Q: The target is an ankyrin repeat domain-containing protein from Flavobacteriales: MKNLIFLLFVSQFAFASINLNSNNSVEELMLKSIKSNNLDEVKKLLSSRKLSARSVIDGKPLLVHAVLNDNANVVNLLIRYGAQPFTDICSEGLNAMEWSIKSNSYFARAELIVIKILHN

The starting binder is a nanobody, numbered sequentially along its chain: QVQLVESGGGLVQAGGSLRLSCAASGFTLSDYSLHWYRQAPGKEREWVAAIDLGSGTLHYADSVKGRFTISRDNAKNTVYLQMNSLKPEDTAVYYCNVRNVLSLLTLEEYWGQGTQVTVSS

Co-folded model of the target and the binder:
């Protein structure tokens, strides 16, 4: 009886600790995957629903992170998963399209231009 | 000539209110997204509030949400920032900013010269 209760209590603490590490590790892994253009890992994180395509890390939507790294393939993938390039703004008051111009993100901007034309 | 002119700044006691105005000349505000920024001494410029181009959706920084209101009057070609429940931390130069993506390739952006807001405790 006492050993079973102890094991359940330890399991609750381990579960809470794992969840905390998973969230921090997931955000760090997502940023690393965006920077390295690791589409498979980005897709895995989105499809597992550990992060939303509209998630915000360090005051920036994931889409803005992809734009700042000029990662057109990740931009496309995030938009397919529901990221909003024209309405979601970062803590600096800019959306992904505006950032693509200010940061001279040539390939990301080309991707966003096509999307804006199709959205009209 | 294109110009943005802020007005309405000044000295106010904590808990007080001010209304900033930004009058545009040489262009039509309804063609731009509208923004207020601020810069406190020794700090980086920070975004405060916005009106989206097209949708007209209002956005606020967490630090001012519930206290500040951005609005516009198209007939007067003017954007406003109503600041209520002012705190000493709101002390800054406030800048009007307007932006539009022209021809899908360039960002047209104009800044005002700024108006000082000082909130005394």
């Amino acid at each position: 009886m006492k050993n079973l209760i102890f094991l359940l209590f330890v399991s609750q603490f381990a579960f809470a600790s794992i969840n905390l590490n998973s969230n921090n590790s997931v955000e760090e892994l997502m940023l690393k995957s965006i920077k390295s253009n690791n589409l498979d890992e980005v897709k895995k994180l989105l499809s597992s629903r550990k992060l939303s395509a509209r998630s915000v890390i360090d005051g920036k939507p994931l889409l803005v992170h992809a734009v700042l790294n000029d990662n057109a393939n990740v931009v496309n993938l995030l938009i397919r998963y529901g990221a909003q390039p024209f309405t979601d703004i970062c803590s600096e008051g800019l959306n992904a399209m505006e950032w693509s111009i200010k940061s001279n993100s040539y390939f990301a901007r080309a991707e966003l231009i096509v999307i804006k034309i199709l959205h009209n | 000539q294109v110009q943005l002119v802020e007005s309405g700044g000044g000295l106010v006691q904590a808990g007080g209110s001010l209304r900033l105005s930004c009058a545009a000349s040489g262009f039509t505000l309804s063609d731009y997204s509208l923004h207020w920024y601020r810069q406190a001494p020794g700090k980086e410029r920070e975004w405060v509030a916005a009106i989206d181009l097209g949708s007209g959706t209002l956005h606020y920084a967490d630090s001012v949400k519930g206290r500040f209101t951005i609005s516009r009057d198209n007939a007067k070609n003017t954007v406003y920032l109503q600041m209520n429940s002012l705190k000493p931390e709101d002390t800054a130069v406030y800048y009007c900013n307007v932006r539009n993506v022209l021809s899908l390739l360039t960002l047209e952006e104009y800044w005002g010269q700024g108006t000082q807001v000082t909130v005394s405790s």

Where do they meet?

A: At a target loop, F86 to L94, and the helical residues M97, E98, I101, R109, I113 and K116. The binder's framework and CDR2 face the loop, while CDR3 reaches across to the helices. All structures and binding effects here come from computation, not measurement.

Q: Before I order H to V at position 59, does it hurt predicted binding?

A: Yes, badly. This CDR2 histidine rests against target I89, and with valine no reliable pose emerges. A short, branched side chain may be unable to reach the loop.

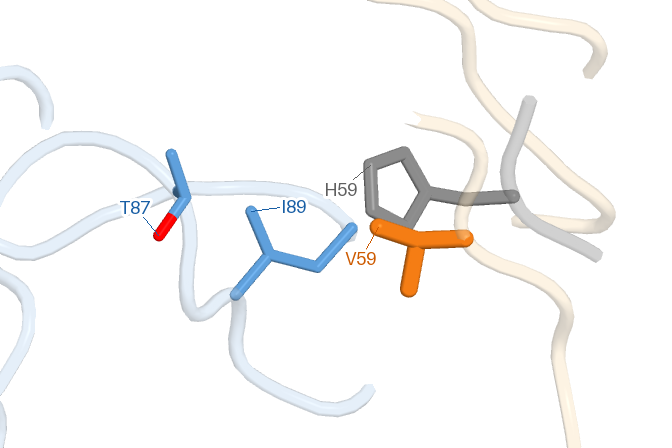
H to V at position 59 near target T87 and I89, with the old side chain gray, the new one orange and target residues blue. These views use one predicted model apiece and draw its polar contacts as dashes; the description keeps to bonds found in a majority of the models.

Q: True or false: D to I at position 52 would outperform the running best.

A: True, as predicted, and the substitution is kept. The CDR2 aspartate only grazes target T87, whereas isoleucine brushes F86, T87 and I89. Binder H59 also gains a hydrogen bond to the target's T87 backbone, and binder L107 meets target E98. This largely nonpolar stretch of loop probably prefers a hydrocarbon neighbour to a charge.

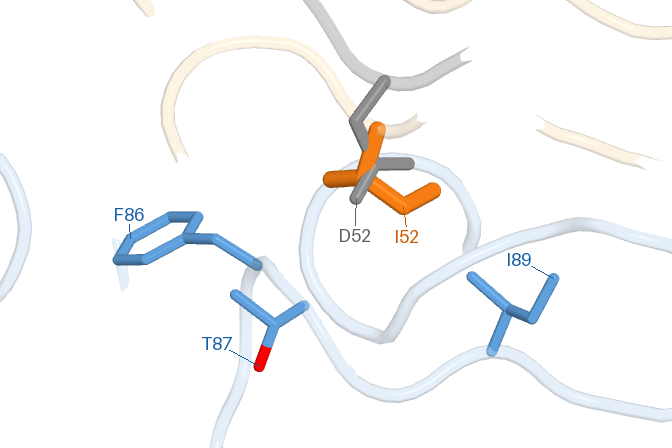
D to I at position 52, with target F86, T87 and I89.

Q: Is the mutant with V to I at position 101 a weaker or stronger partner?

A: Weaker, by prediction. In CDR3, valine lies against target M97 and I101. Isoleucine keeps both and adds target E98, as does the packing of binder R99, so the contacts do not explain the decline.

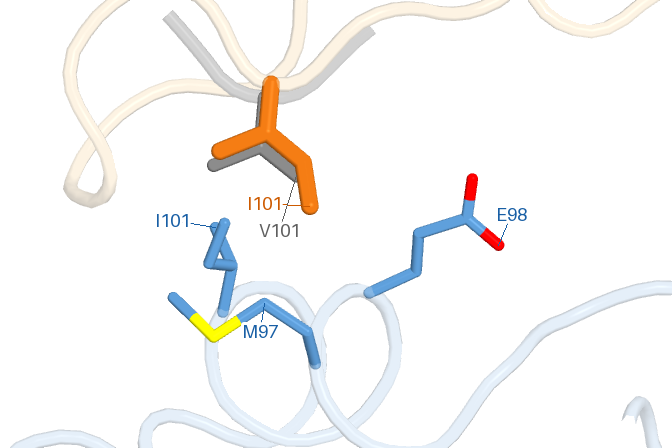
V to I at binder position 101, with target M97, E98 and I101.

Q: Classify binding as increased, decreased or unchanged with I to L at position 52, R to K at 99, L to F at 105 and E to D at 109.

A: Sharply decreased in the prediction, with no dependable pose. Binder I52 and L105 have only glancing contacts to lose. Binder R99, however, hydrogen-bonds to the target's G93 backbone, leans on L94 and forms a salt bridge with E98, while binder E109 pairs with target K102. Lysine and aspartate keep the charges but may lack the reach, though no substitution is isolated.

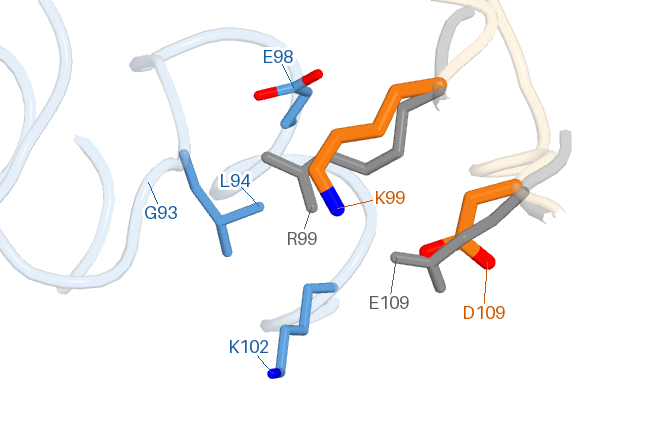
R to K at position 99 and E to D at 109, with target G93, L94, E98 and K102.

Q: Do L to F at position 107 and E to P at 109 tend to improve or spoil binding?

A: They are predicted to spoil it severely, leaving the pose uncertain. In the running best, binder L107 sits against target E98 and K102, and binder E109 pairs with that lysine. Proline removes the charge and restricts the backbone, while phenylalanine adds bulk. Either could unsettle CDR3.

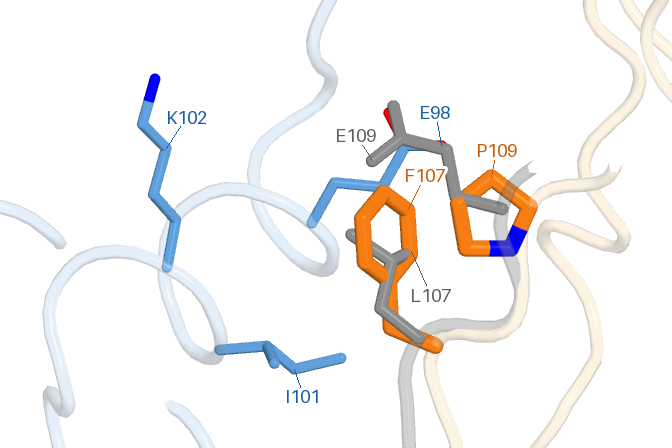
L to F at position 107 and E to P at 109, with target E98, I101 and K102.

Q: Before I order L to A at position 53 with L to Q at 105, does the pair hurt?

A: No, it helps predicted binding, and both carry forward. Position 53 in CDR2 has no lasting target contact either way, and position 105 in CDR3 skims target I101 and I113 before and after. Both leucines seem dispensable, but the contacts leave the gain unexplained.

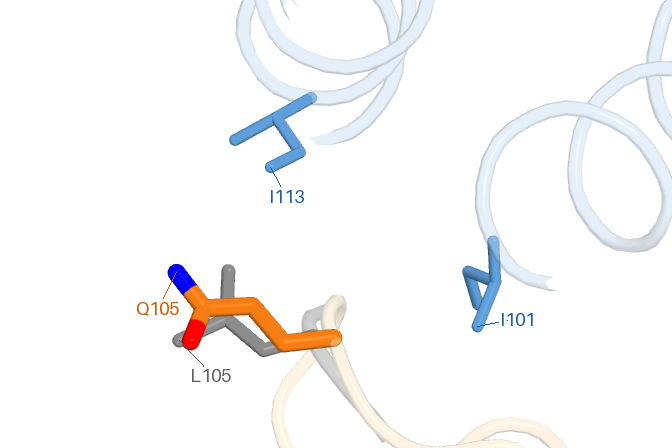
L to Q at position 105, with target I101 and I113.

Q: True or false: S to T at position 55 with R to E at 99 would beat the running best.

A: False, it is predicted to fall far short and finds no convincing pose. Binder S55 merely grazes target T87. The likelier cause is position 99, where a negative charge replaces the positive partner of target E98, though the two effects are not separated.

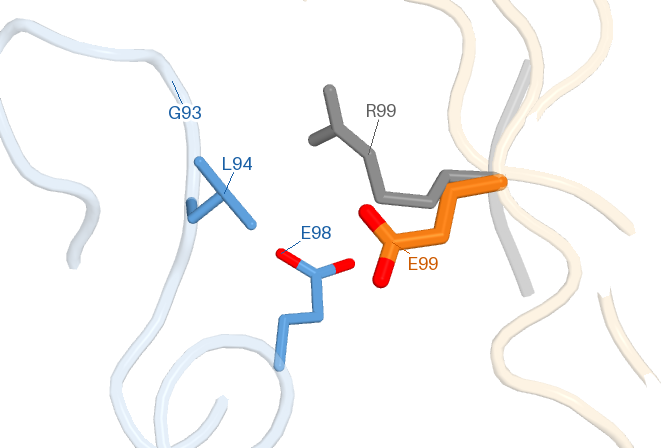
R to E at position 99, with the mutant laid onto the earlier design's pose beside target G93, L94 and E98.

Q: Do N to I at position 100 and L to Y at 104 make a weaker or stronger partner?

A: Stronger, the prediction suggests, and this becomes the running best. Leucine 104 contacts target I113, K116 and I117, and tyrosine trades I117 for M97, which binder V101 lets go. Binder H35 and T57 also settle against target G93 and T87, respectively. The ring may span the helical surface better, though position 100 could contribute indirectly despite having no steady contact.

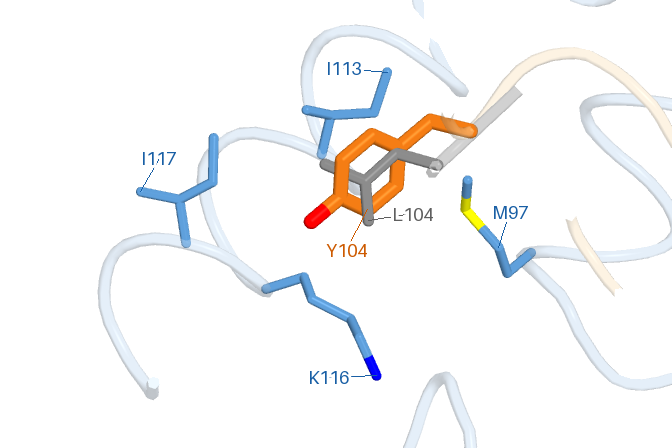
L to Y at position 104, with target M97, I113, K116 and I117.

Q: Classify the effect on binding of Y to R at position 104 with T to E at 106.

A: Decreased, as computed. Arginine keeps target I113 and gains a backbone hydrogen bond to R109, but loses M97 and K116. Position 106 just brushes target I101 either way. A positive charge may sit poorly near the target's R109 and K116.

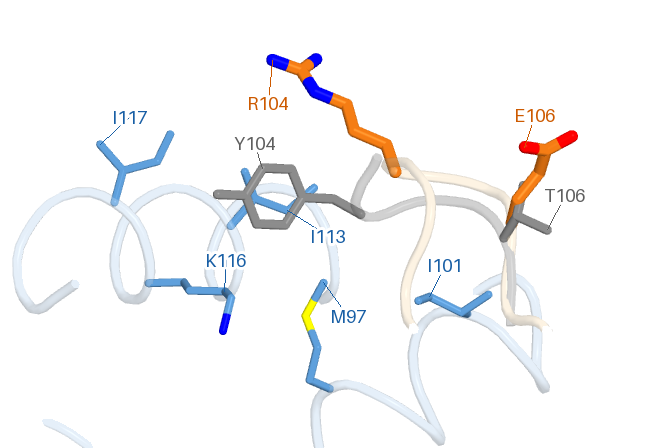
Y to R at position 104 and T to E at 106, with target M97, I101, I113, K116 and I117.

Q: Does Y to K at position 104, on its own, improve or spoil binding?

A: It spoils predicted binding greatly. Like arginine, lysine holds target I113 and makes a backbone hydrogen bond to R109 while giving up M97 and K116. That bond apparently cannot replace the broad packing of tyrosine's ring.

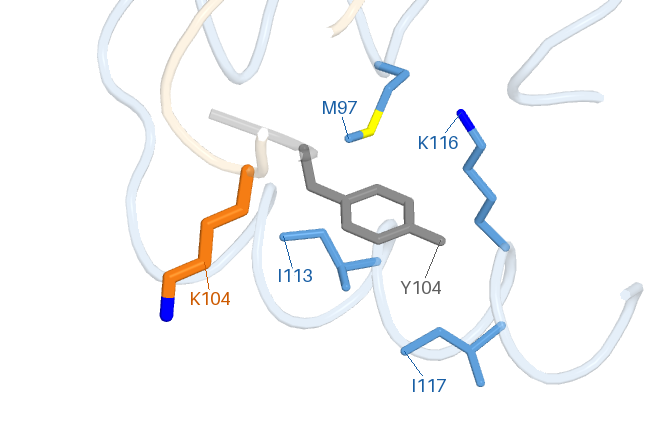
Y to K at position 104, with target M97, I113, K116 and I117.

Q: Before L to M at position 34 goes on the order sheet, does it hurt binding?

A: No, it is predicted to be essentially neutral. Neither side chain at this CDR1 position steadily touches the target, and the running best keeps leucine.

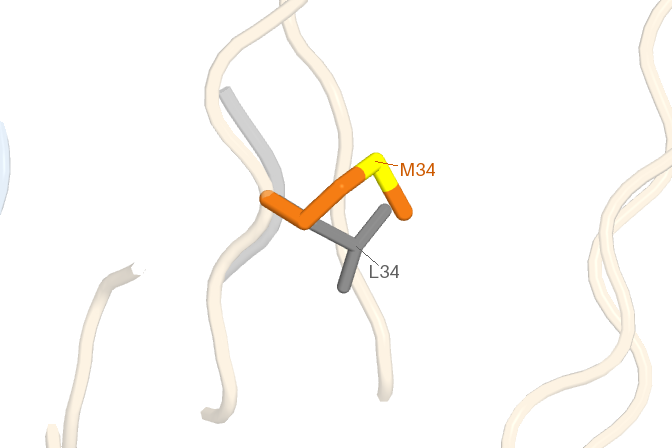
L to M at position 34, with no target residue close enough to draw.

Q: True or false: I to S at position 52, R to Y at 99, T to N at 106 and L to V at 107 would together outperform the running best.

A: False, predicted binding is far weaker, and the pose shifts. Tyrosine 99 lies against target E98 and I101 but lacks arginine's salt bridge and its bond to target G93. Serine 52 meets target T87, asparagine 106 loses a faint contact, and valine 107 exchanges target E98 for I113.

Binder D31 and Y32 reach target K116, and binder H35 now hydrogen-bonds to G93, but binder Y37 and T57 lose target E92 and T87. The new contacts apparently fail to compensate.

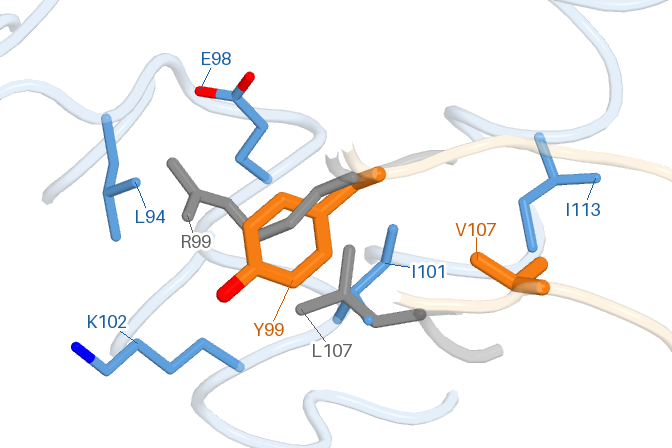
R to Y at position 99 and L to V at 107, with the old binder laid onto the new pose beside target L94, E98, I101, K102 and I113.

Q: Is the mutant with R to Y at position 99 and L to E at 107 weaker or stronger?

A: Much weaker in the prediction, without a trustworthy pose. Binder R99 and L107 both contact target E98, and L107 also covers target I101. Removing the positive charge while adding a negative one nearby plausibly turns attraction into repulsion.

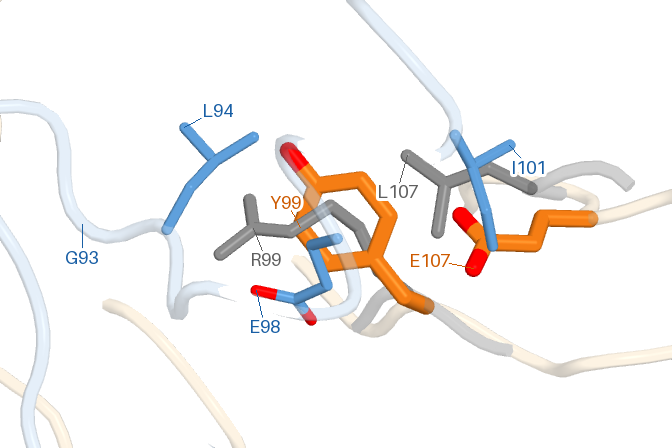
R to Y at position 99 and L to E at 107, laid onto the earlier design's pose beside target G93, L94, E98 and I101.

Q: How would you classify binding after I to E at position 52 and Y to L at 104?

A: Greatly decreased, as modelled. Leucine retains target I113 but not M97 or K116. Glutamate presses on target T87, while binder T57 and H59 lose their hold on that residue. Both ends of the interface suffer, so neither substitution takes sole blame.

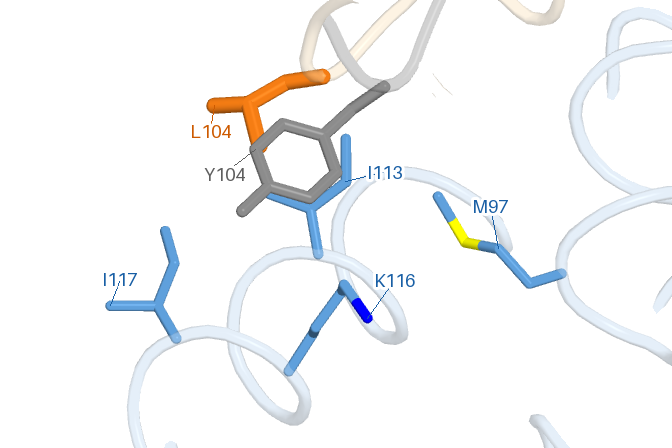
Y to L at position 104, with target M97, I113, K116 and I117.

Q: Does R to N at position 99 tend to improve or spoil binding?

A: It is expected to spoil it badly, and no clear pose remains. This mutant isolates the arginine. Asparagine can hydrogen-bond, but it is neutral and probably too short to link the target's G93 backbone with E98.

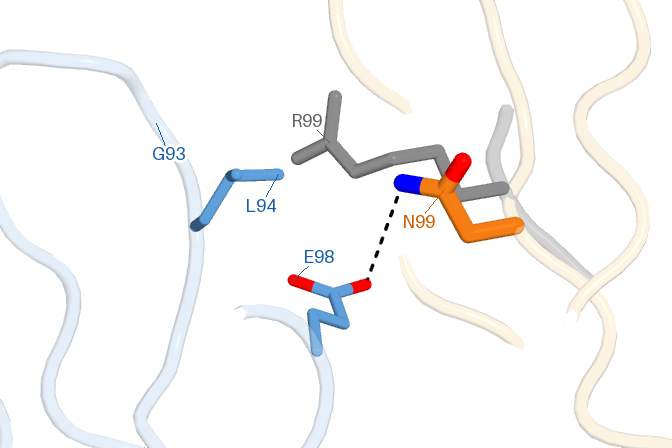
R to N at position 99, with target G93, L94 and E98.

Q: Before I order H to N at position 35, I to P at 52, V to N at 101 and Y to F at 104, does the set hurt?

A: Yes, predicted binding suffers heavily, and the binder moves. Asparagine 35 only skims target E92 and G93, proline 52 meets target I89, and asparagine 101 stays on target I101. Phenylalanine keeps target M97 and I113 and adds a backbone bond to R109, but loses K116.

Binder H59 finds new contacts at target I89 and S91, yet framework Y37 loses its bond to target E92, and framework W47 leaves I89 and G93. That loosened grip on the loop may matter, whichever substitution causes it.

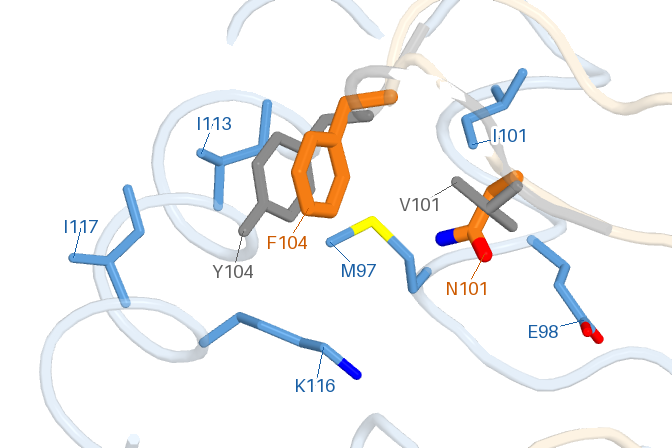
Y to F at position 104 and V to N at 101, with target M97, E98, I101, I113, K116 and I117.

Q: True or false: L to M at position 34, T to I at 57, V to I at 101 and L to E at 102 would together beat the running best.

A: True, by prediction, and all four are kept. Position 57 stays on target T87, which binder I52 now also packs against, and binder position 101 stays on target I101. Positions 34 and 102 make no steady contact before or after. Alone, methionine 34 is neutral and isoleucine 101 is unfavourable in an earlier design, so the gain may come from the other two or from the combination.

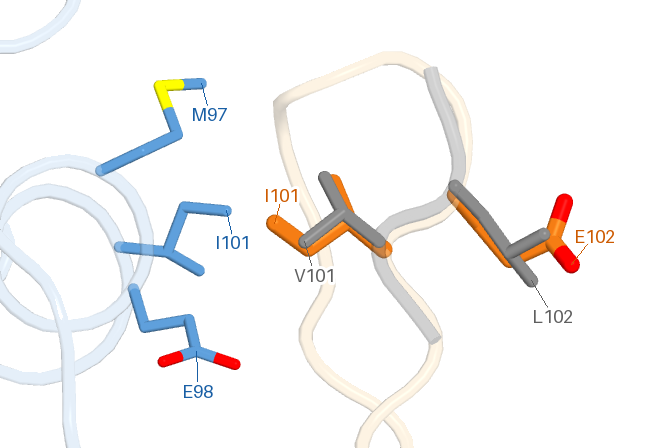
V to I at binder position 101 and L to E at 102, with target M97, E98 and I101.

Q: Which design comes out best overall?

A: That mutant, with this sequence: QVQLVESGGGLVQAGGSLRLSCAASGFTLSDYSMHWYRQAPGKEREWVAAIIAGSGILHYADSVKGRFTISRDNAKNTVYLQMNSLKPEDTAVYYCNVRIIESYQTLEEYWGQGTQVTVSS

It differs from the start by carrying M34, I52, A53, I57, I100, I101, E102, Y104 and Q105. Its predicted binding is far better, and its interface is modelled with confidence.

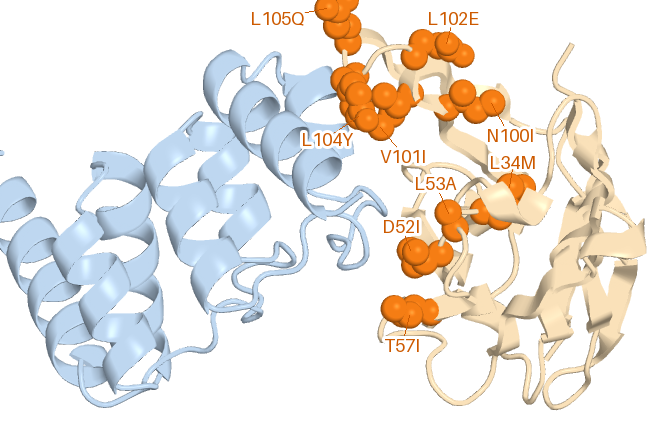
The whole final complex, with the target pale blue, the binder pale orange and side chains that differ from the start as orange spheres.

Q: What does this target want from a binder?

A: The predictions favor arginine at binder position 99, joining the target's G93 backbone to E98. Along the target loop, they favor uncharged packing on T87 from isoleucines 52 and 57, histidine 59 bonding to the T87 backbone and covering I89, and binder H35, Y37 and W47 holding the stretch through G93. On the helices, they favor tyrosine 104 across target M97, I113 and K116, an aliphatic residue at binder position 101 against target I101, and leucine 107 beside target E98.

They disfavor replacing R99, shortening H59 to valine and putting a positive charge at 104. Acidic residues at 52 or 107 and changes to binder E109 also look risky, though much of that evidence comes from combined substitutions.